The starting design is a nanobody (VHH) modelled against a type III pantothenate kinase from Bacteroidota. The structures and all effects on binding described here are computed predictions, with none measured. Residues are numbered sequentially along each chain, without an antibody numbering scheme.

Target sequence: MNLVIDIGNTRVKLALFEKEIMVAFAQNEELTIGWLEDFINTYVNGTSSFTTIISSVAEEPDSIVKWLETQGKVIHLSQNIKVPLDIQYKSPETLGSDRLAGAVAAWNHYGPGNILVFQAGSCLTHEFLSKEGGFMGGAISPGMGMRFKSLHTFTSRLPLISHQEIRLLTGRTTEESILSGVINGMAAEIDGTINCYRDKYVELKVILTGGDLNYFDKRLKNSIFAHPNLVLDGLNLILRFNESIP

Starting design: EVQLVESGGGVVQPGGSLRLSCAASGFDMGFYSMYWYRQAAGIERELIASITMLGNTGYADSVKGRFTISRDNSENTMYLQMNSLRAEDTGLYYCVKPNPYYGGGSSPSSNKHWGQGTLVTVSS

Co-folded model of the target and the binder:
């Protein structure tokens, strides 16, 4: 039994894995020891040990980490950790843990082959994996929430828009103009990027993941594989890999 | 130390079959993507088959449908079943392991571990 903890900017996700299979999932806005204990006690026999991997964009809570260390081995993705993936990226020391974990999962679930991963979360990122087995790099642009927030923050009159359904390409109100510009614009960005990669690479598989996945999976003109929580699968594979090395 | 030892090469007639083996030591091959490459005389090494940690497989167009990569993790051994062999399949066949990596302050390494190769000759 392996525990995966992903501490993001707005959500904390918990998952339990038996080998490569997720057997339990939960999410919350914040990680507390009570919530973590309740999750584990529901799915793990009280006499069983488990290994934990933690990925965090913020400082990890000391009391929770110490409690986890009494339960088994704890692996921190923010440390120097080895992964089962060739990295051809020229600045790997600044590569986000979510981009890395997503790439590991995409290669192992959808490879071998040429693979393009889009992660639609706080940022919109893509990661390209070549068929020779390597993460080559990608791109980072603002995610949906960040685009809405920037239009409000950096102009004097535009309202802060929360995510809503939009069917129109031509917005007929300021709100509709913002919704279309952000949502339809991001969909066009994703499709355009896929087209550019498909012009260069045969048999490209395209994966879409991230918290905003559902806004885009049915808007794209290109065929894609929708894989919710790809990063959690990747973190589990990294955990299993690090248990295999001395 | 990582070691990869290929075997099973030899001389075979066109249309024949061979099964190559790659015995691994110094690591658990089940946690890695593993590769077969080949090198014909005067040509650069060509990736011909791959298997991922989760057991998914891929092939070069030139061998698809004729070659099958497989792995026995309990024996720490990878295989290449080569059927319907052709003269253009002649070459040295290498078992290849990627190096593990995450950006821990070191520059990326593209170096792979290569076996010494096993020779396959397809001739009448």
């Amino acid at each position: 039994m392996n525990l995966v903890i992903d501490i993001g900017n707005t959500r904390v996700k918990l998952a339990l894995f038996e080998k490569e299979i997720m057997v339990a999932f939960a999410q919350n806005e914040e990680l507390t020891i009570g919530w973590l204990e309740d999750f584990i006690n529901t799915y793990v026999n009280g006499t069983s040990s488990f290994t934990t991997i933690i990925s965090s964009v913020a400082e990890e809570p000391d009391s929770i980490v110490k409690w986890l260390e009494t339960q088994g081995k704890v692996i921190h993705l923010s440390q120097n950790i080895k992964v089962p993936l060739d990295i051809q990226y020229k600045s790997p020391e600044t590569l986000g843990s979510d981009r890395l974990a997503g790439a590991v999962a995409a290669w192992n679930h959808y490879g071998p082959g040429n693979i393009l991963v889009f992660q639609a979360g706080s940022c919109l990122t893509h990661e390209f994996l070549s068929k020779e087995g390597g993460f080559m790099g990608g791109a980072i642009s603002p995610g949906m929430g960040m685009r809405f927030k920037s239009l409000h923050t950096f102009t004097s009159r535009l309202p802060l828009i929360s995510h809503q359904e939009i069917r129109l390409l031509t917005g007929r109100t300021t709100e509709e103009s913002i919704l279309s510009g952000v949502i339809n614009g991001m969909a066009a960005e994703i499709d355009g990027t896929i087209n550019c990669y498909r012009d260069k690479y045969v048999e490209l598989k395209v994966i879409l993941t991230g918290g905003d996945l559902n806004y885009f999976d049915k808007r794209l003109k290109n065929s894609i594989f929708a894989h919710p929580n790809l990063v959690l699968d990747g973190l589990n594979l990294i955990l299993r890999f690090n248990e295999s090395i001395p | 130390e990582v070691q990869l030892v290929e075997s099973g090469g030899g001389v075979v007639q066109p249309g024949g079959s061979l099964r190559l083996s790659c015995a691994a030591s110094g690591f658990d091959m089940g946690f890695y993507s593993m590769y077969w490459y080949r090198q014909a005389a005067g040509i650069e090494r060509e990736l011909i088959a791959s298997i991922t940690m989760l057991g998914n497989t891929g092939y070069a167009d030139s061998v698809k449908g004729r070659f099958t990569i497989s792995r026995d993790n309990s024996e720490n051994t990878m295989y290449l079943q080569m059927n319907s062999l052709r003269a253009e399949d002649t070459g040295l066949y290498y078992c290849v392991k990627p190096n593990p990596y995450y950006g821990g302050g070191s520059s990326p390494s593209s170096n792979k571990h290569w076996g010494q190769g096993t020779l396959v000759t397809v001739s009448s």

All three binder loops meet the target. In CDR1, Phe31 and Tyr32 rest on the target helix bearing Phe241. CDR2 covers the target from Trp107 to Pro112, with its Leu54 also reaching Glu20 and Leu237. CDR3 follows a long target loop, pairing its backbone with that of Val83. The binder's Lys64 and Lys112 form salt bridges with target Glu203 and Asp86, respectively. This design is the first incumbent, the best so far, on which each mutant is built.

The first mutant combines Y32F and S33E. The tyrosine lies against target Phe241, and the serine hydrogen-bonds to target Trp107. Introducing the pair sharply lowers predicted affinity. Both contacts survive, but the binder's Leu47, Ser50 and Thr52 lose packing, suggesting that a larger residue at position 33 displaces the neighbouring surface.

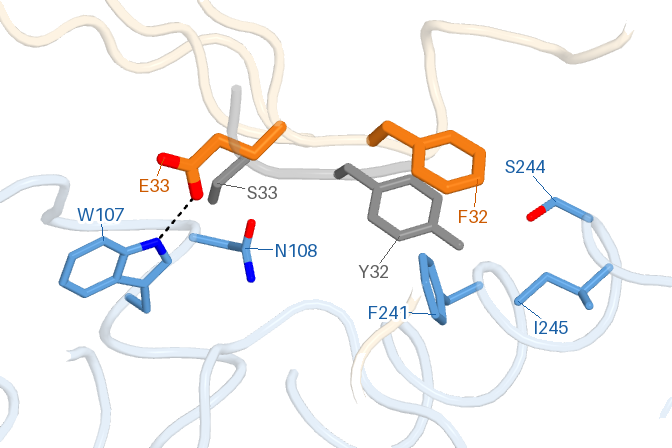
Y32F and S33E near target Trp107 and Phe241, with old side chains gray, new ones orange and target residues blue. The close-ups each come from a single predicted structure, whose polar contacts are dashed; the text counts only contacts that most of the models share.

Next come S33K, S50T, Y102K and P108N. The serines touch target Trp107 and Pro112, the tyrosine meets target Ile81, Lys82 and Leu100, and the proline has no steady partner. Relative to the incumbent, the set is predicted to strongly disfavor complex formation. No reliable pose emerges, so contacts cannot explain the loss.

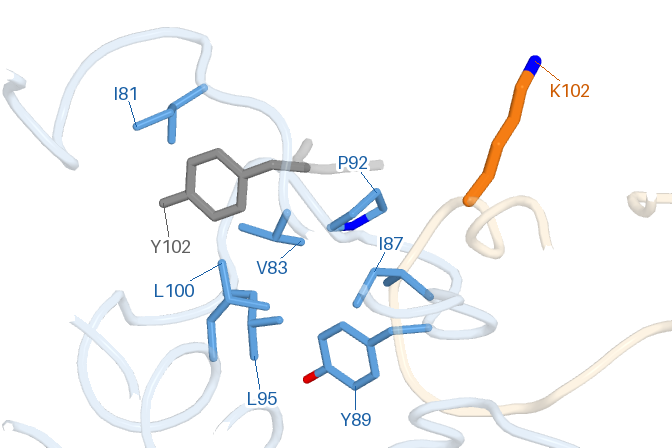
Y102K laid onto the incumbent's pose, near target Ile81, Val83 and Leu100.

G103I and S106Y enlarge two CDR3 residues that only graze the target around Pro92. Together they are predicted to benefit binding, and the mutant becomes the incumbent. Ile103 settles against target Leu77, Ser78, Ile81, Val83 and Leu100 and pairs its backbone with Asn80 and Ile81, while Tyr106 finds no steady contact. Filling this largely nonpolar patch is the likely gain, although neither mutation is isolated.

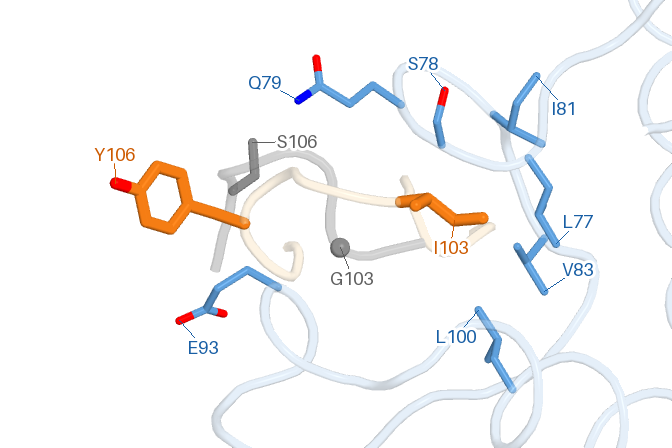
G103I and S106Y with target Leu77, Ile81, Val83 and Leu100.

Y35T, T57Y, G58V and P98K replace a tyrosine resting on target Trp107, two residues skimming target Pro112 and a proline skimming target Asp86. Set against the incumbent, this variant's computed binding is far inferior. Val58 reaches Pro112, but Thr35 loses Trp107, Lys98 makes only glancing contacts, and the binder's Asn56 switches hydrogen-bond partners. Lost aromatic packing and an unpaired charge may both contribute.

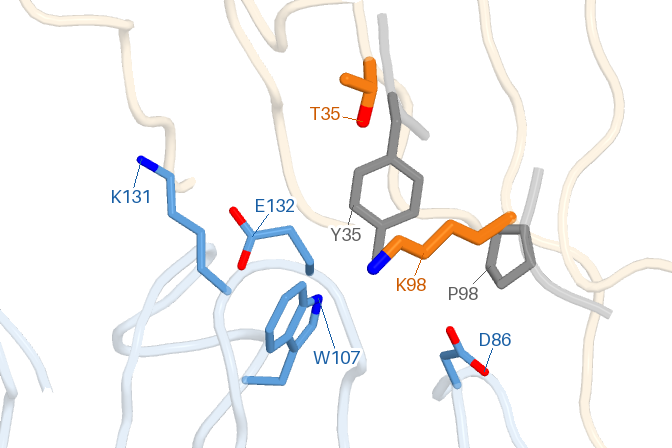
P98K and Y35T with target Asp86, Trp107, Lys131 and Glu132.

F31H, Y32N, N99F and K112R alter both aromatics on target Phe241, an asparagine brushing target Leu85 and the lysine paired with target Asp86. Following these mutations, the target is expected to be bound much less well. His31 keeps the helix contacts and Arg112 the salt bridge, but Asn32 hardly reaches Phe241 and Phe99 has no stable partner. Poorer nonpolar cover of the helix is a plausible cause.

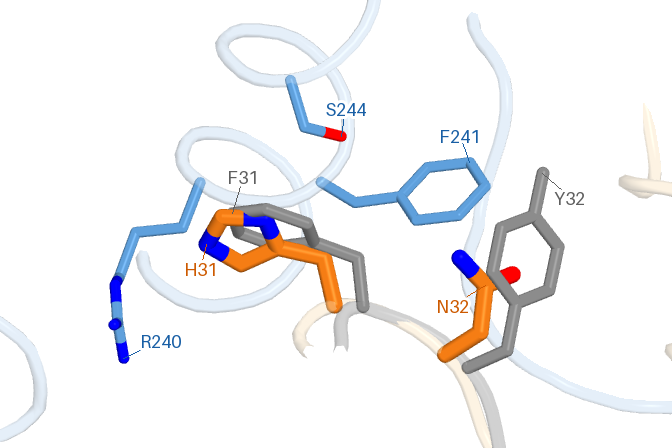
F31H and Y32N beside target Arg240, Phe241 and Ser244.

Y101F is paired with N111I. Tyr101 lies against target Val83, Ile87, Pro92 and Leu100 and hydrogen-bonds to the Pro92 backbone, while Asn111 grazes the target near Asp86. Introducing both lowers predicted affinity. Phe101 keeps the backbone pairing with Val83 but loses the Pro92 bond and some packing, and Ile111 holds no contact. A hydroxyl may be useful beside this loop's exposed backbone.

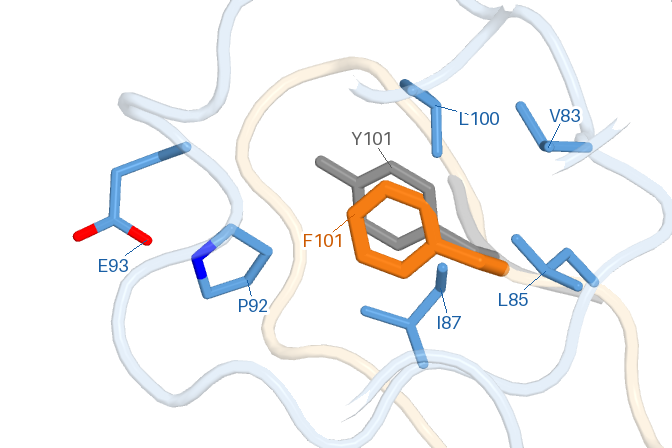
Y101F among target Val83, Ile87, Pro92 and Leu100.

F31N, Y32L, S50Y and N56L change the aromatics on target Phe241, the serine on target Pro112 and the asparagine bonded to the target backbone at Asn108 and His109. In the prediction, they seem to disfavor complex formation greatly. The binder cannot be placed with confidence, leaving the cause unresolved.

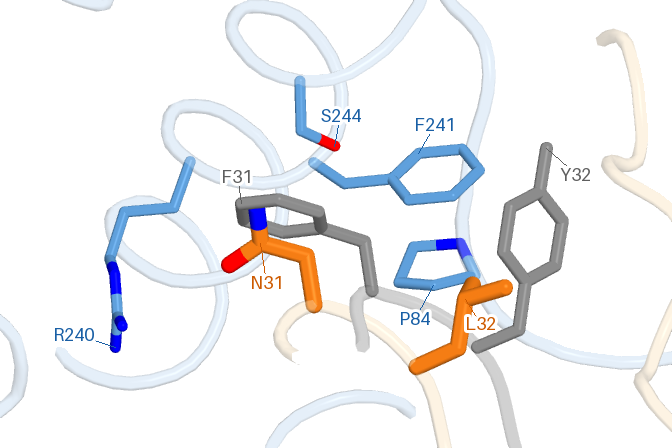
F31N and Y32L with target Pro84, Arg240, Phe241 and Ser244.

Y35K, M53H, P100D and Y102S span all three loops. The old residues touch, in order, the target's Trp107, its Asn108 and Leu237, its Lys82 and Phe241, and its Asn80 and Lys82. The combination is predicted to be highly detrimental to binding. There is again no dependable pose, though making so many packing residues polar or charged could be costly.

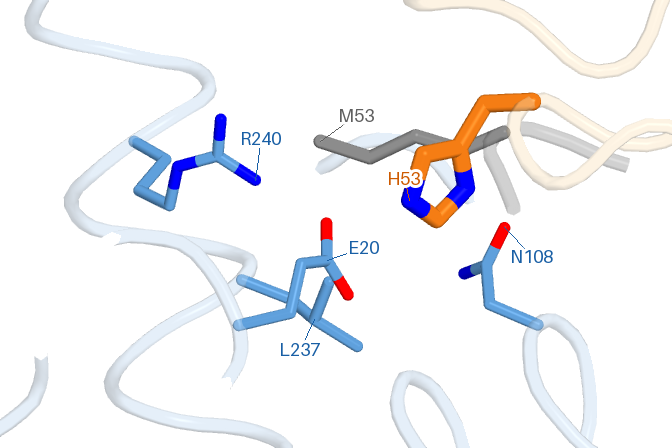
M53H with target Glu20, Asn108, Leu237 and Arg240.

Y32S, Y101F, G105P and S107F affect the tyrosines on target Phe241 and Pro92, and two small residues that brush target Glu93 and Pro92. Compared with the incumbent, modelled binding is far inferior. Pro105 gains target Gln79, but Ser32 and Phe107 lack steady contacts, and Phe101 again loses the Pro92 bond. The drop exceeds that of the earlier Y101F mutant, possibly because the ring at position 32 is also gone.

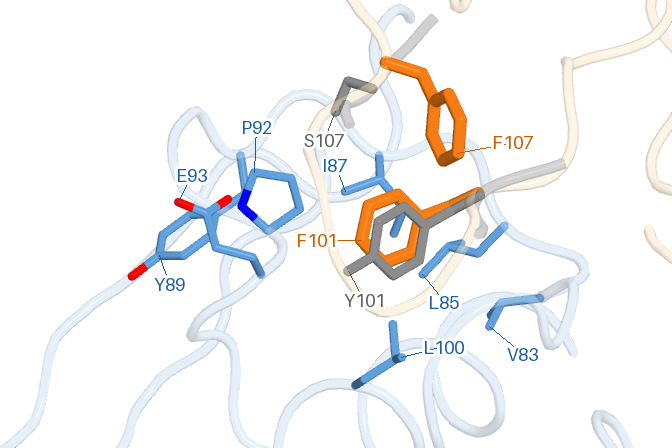
Y101F and S107F with target Val83, Ile87, Tyr89 and Pro92.

P98L alone replaces the proline that scarcely reaches target Asp86. Following this mutation, the target is expected to be bound better, and Leu98 is carried forward. It packs against target Leu85 and Asp86, probably filling space that proline left empty. The binder's Tyr59 and Asn111 gain hydrogen bonds to target Lys131 and Asp86, while its Tyr101 gives up the Pro92 bond, which thus appears dispensable.

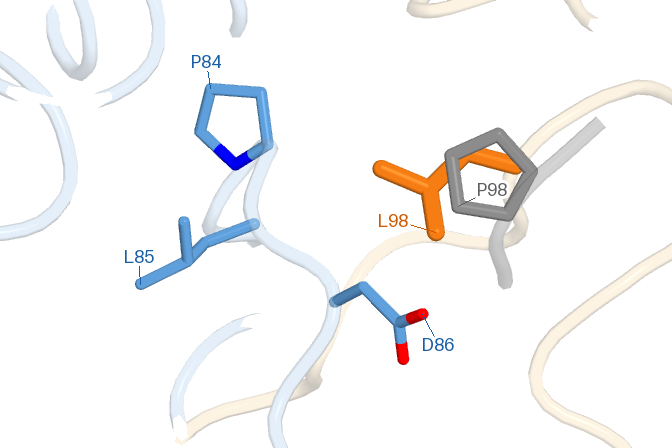
P98L beside target Pro84, Leu85 and Asp86.

L98R then exchanges this leucine, seated on target Leu85 and Asp86, for a positive residue. Introducing it greatly lowers predicted affinity. Arg98 forms a salt bridge with Asp86 and bonds to the target's Glu132 backbone, but leaves Leu85, and the binder's Lys112 loses its own bridge to Asp86. Despite the nearby acid, the site seems to prefer nonpolar packing, perhaps because a charge is costly to strip of water.

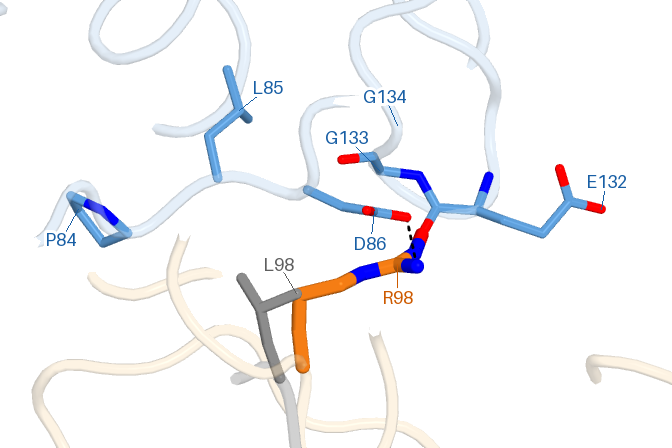
L98R with target Leu85, Asp86, Glu132 and Gly133.

N56I, Y102L, I103M and N111V come together. The asparagines hydrogen-bond to the target, Asn56 at the Asn108 and His109 backbone and Asn111 at Asp86, while Tyr102 and Ile103 rest on target Lys82 and Val83. Relative to the incumbent, the set is predicted to disfavor complex formation. All four new residues find packing, Met103 in the nonpolar patch, but aliphatic side chains cannot replace the asparagines' hydrogen bonds, which may explain the loss.

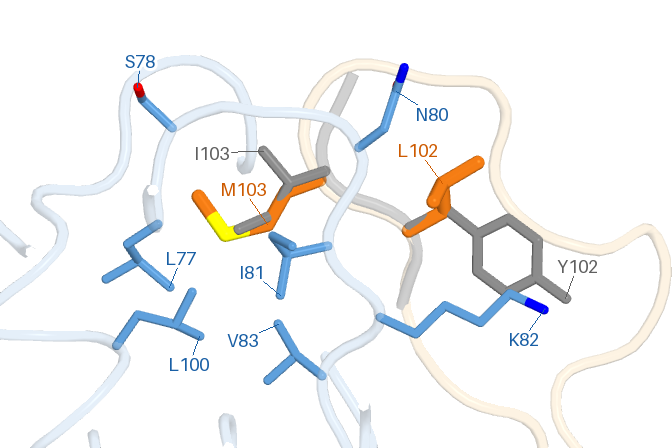
I103M and Y102L with target Leu77, Asn80, Lys82 and Val83.

I103R changes only the isoleucine that touches target Val83 and pairs with the Asn80 and Ile81 backbone. It is predicted to be neutral for binding, so isoleucine stays. Arg103 keeps the Ile81 pairing, lies on target Leu100 and bonds to the target's Leu95 backbone. Its aliphatic stem may substitute for isoleucine while its tip finds a polar partner.

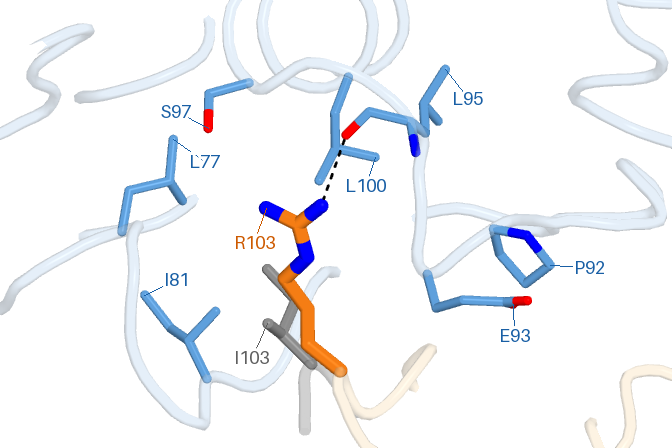
I103R with target Ile81, Leu95 and Leu100.

S50V replaces the serine against target Pro112. Set against the incumbent, its computed binding is essentially indistinguishable, and serine is retained. Valine makes the same contact, suggesting that a small side chain suffices here with or without a hydroxyl.

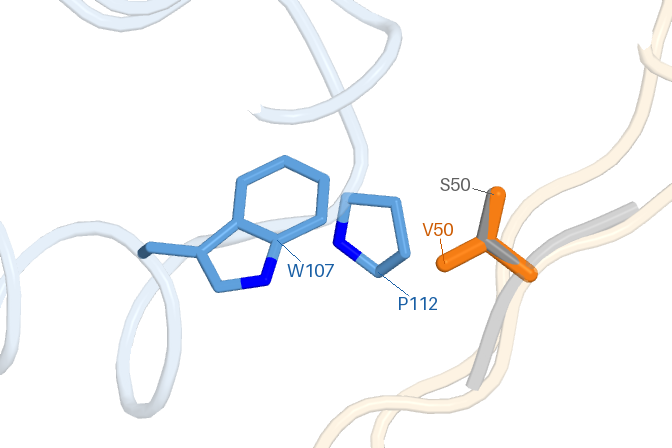
S50V beside target Trp107 and Pro112.

S33F and M53L alter the serine bonded to target Trp107 and the methionine on target Leu237. With both in place, the target is expected to be bound far worse. Phe33 contacts target Pro84, Leu85, Trp107 and Asn108, but Leu53 trades Leu237 for Pro84, and the binder's Phe31 leaves target Phe241. As with glutamate, bulk at position 33 may gain or keep local contact at its neighbours' expense.

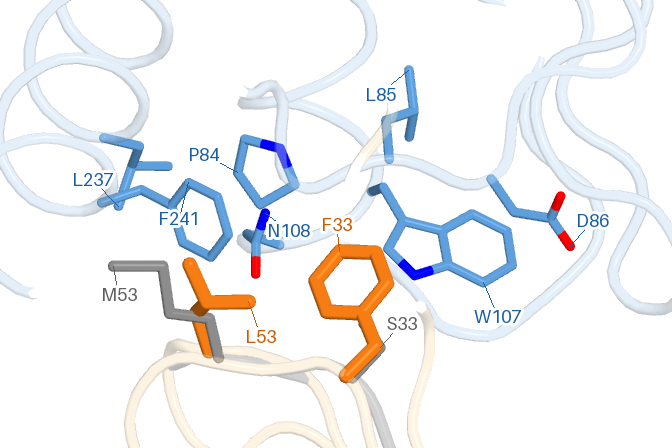
S33F and M53L with target Pro84, Trp107, Asn108 and Leu237.

F31Y and P100L modify two residues that share target Phe241 and also touch target Ser244 and Lys82, respectively. Introducing them lowers predicted affinity steeply. Tyr31 stays on the helix, while the new leucine exchanges Lys82 for target Pro84 and Leu85, and the binder's Tyr101 loses packing on target Val83. Proline's rigidity may help shape CDR3, though the added hydroxyl could also matter.

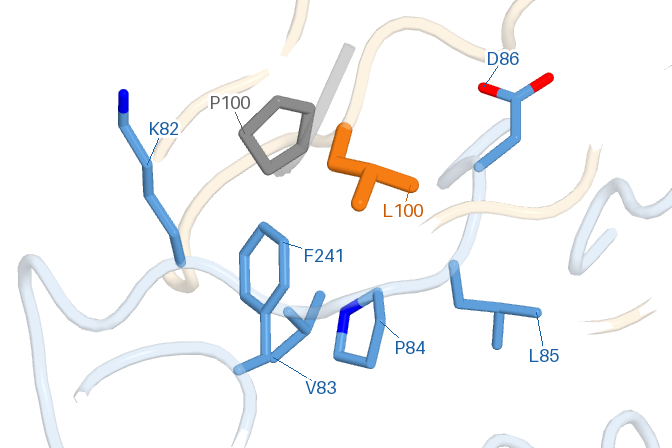
P100L with target Lys82, Pro84, Leu85 and Phe241.

T52V, Y101T, Y102K and G105S change a threonine on target Trp107, Asn108 and Pro112, a tyrosine on target Val83, Ile87 and Pro92, another on target Lys82, and a glycine without a steady partner. The set is predicted to favor complex formation and becomes the incumbent. Val52 adds target Gly111, Lys102 still lies on Lys82, and Ser105 only grazes the target. Thr101 keeps the Val83 pairing and bonds to the target backbone at Leu85 and Ile87. A hydroxyl on a short side chain may suit this loop, but no single mutation can be credited.

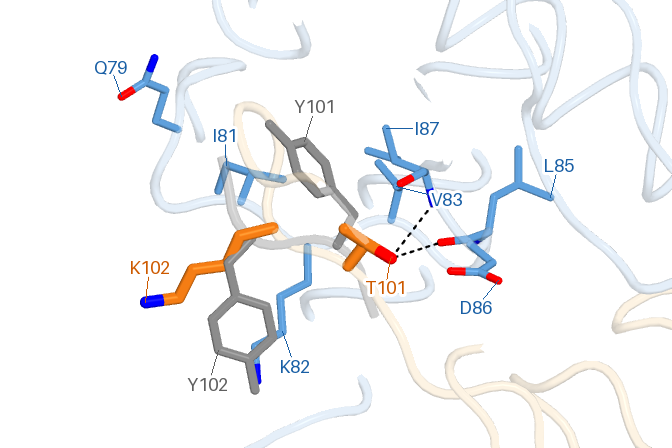
Y101T and Y102K along target Lys82, Val83, Leu85 and Ile87.

This mutant is the best design overall, carrying T52V, P98L, Y101T, Y102K, G103I, G105S and S106Y. Its interface is confidently modelled, and its predicted binding is far better than that of the starting design. Tyr106 now lies on target Gln88, Tyr89, Lys90 and Pro92, and Ser107 bonds to target Asp86 and Ile87. Leu98 and Lys112 have shifted to target Gly133 and Glu132, respectively.

Final design: EVQLVESGGGVVQPGGSLRLSCAASGFDMGFYSMYWYRQAAGIERELIASIVMLGNTGYADSVKGRFTISRDNSENTMYLQMNSLRAEDTGLYYCVKLNPTKIGSYSPSSNKHWGQGTLVTVSS

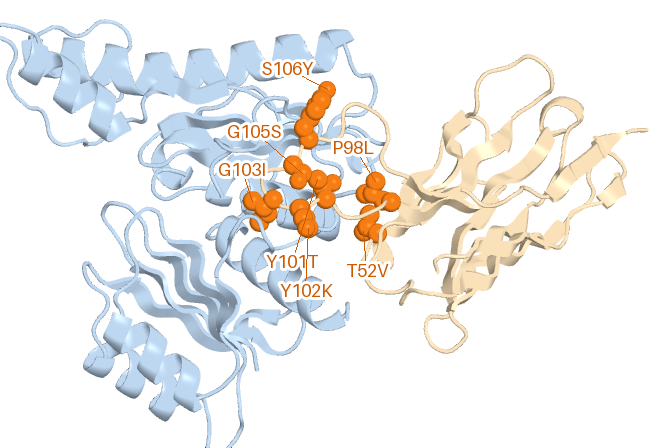
The final complex, with the target pale blue, the binder pale orange and side chains that differ from the start as orange spheres.

The predictions favor a binder whose CDR3 pairs its backbone with the target loop at Ile81, Val83 and Ile87. Within CDR3, they support leucine at 98, proline at 100, a hydroxyl-bearing residue at 101 and a side chain at 103 long enough to reach the nonpolar patch, whether isoleucine or arginine. Elsewhere they favor Phe31 and Tyr32 over target Phe241, small residues at 33 and 50, compact packing at 52, and Asn56 bonded to the target backbone. They disfavor arginine at 98 and, on the less direct evidence of combined mutations, bulk at 33, loss of the CDR1 aromatics and nonpolar replacements for the hydrogen-bonding asparagines.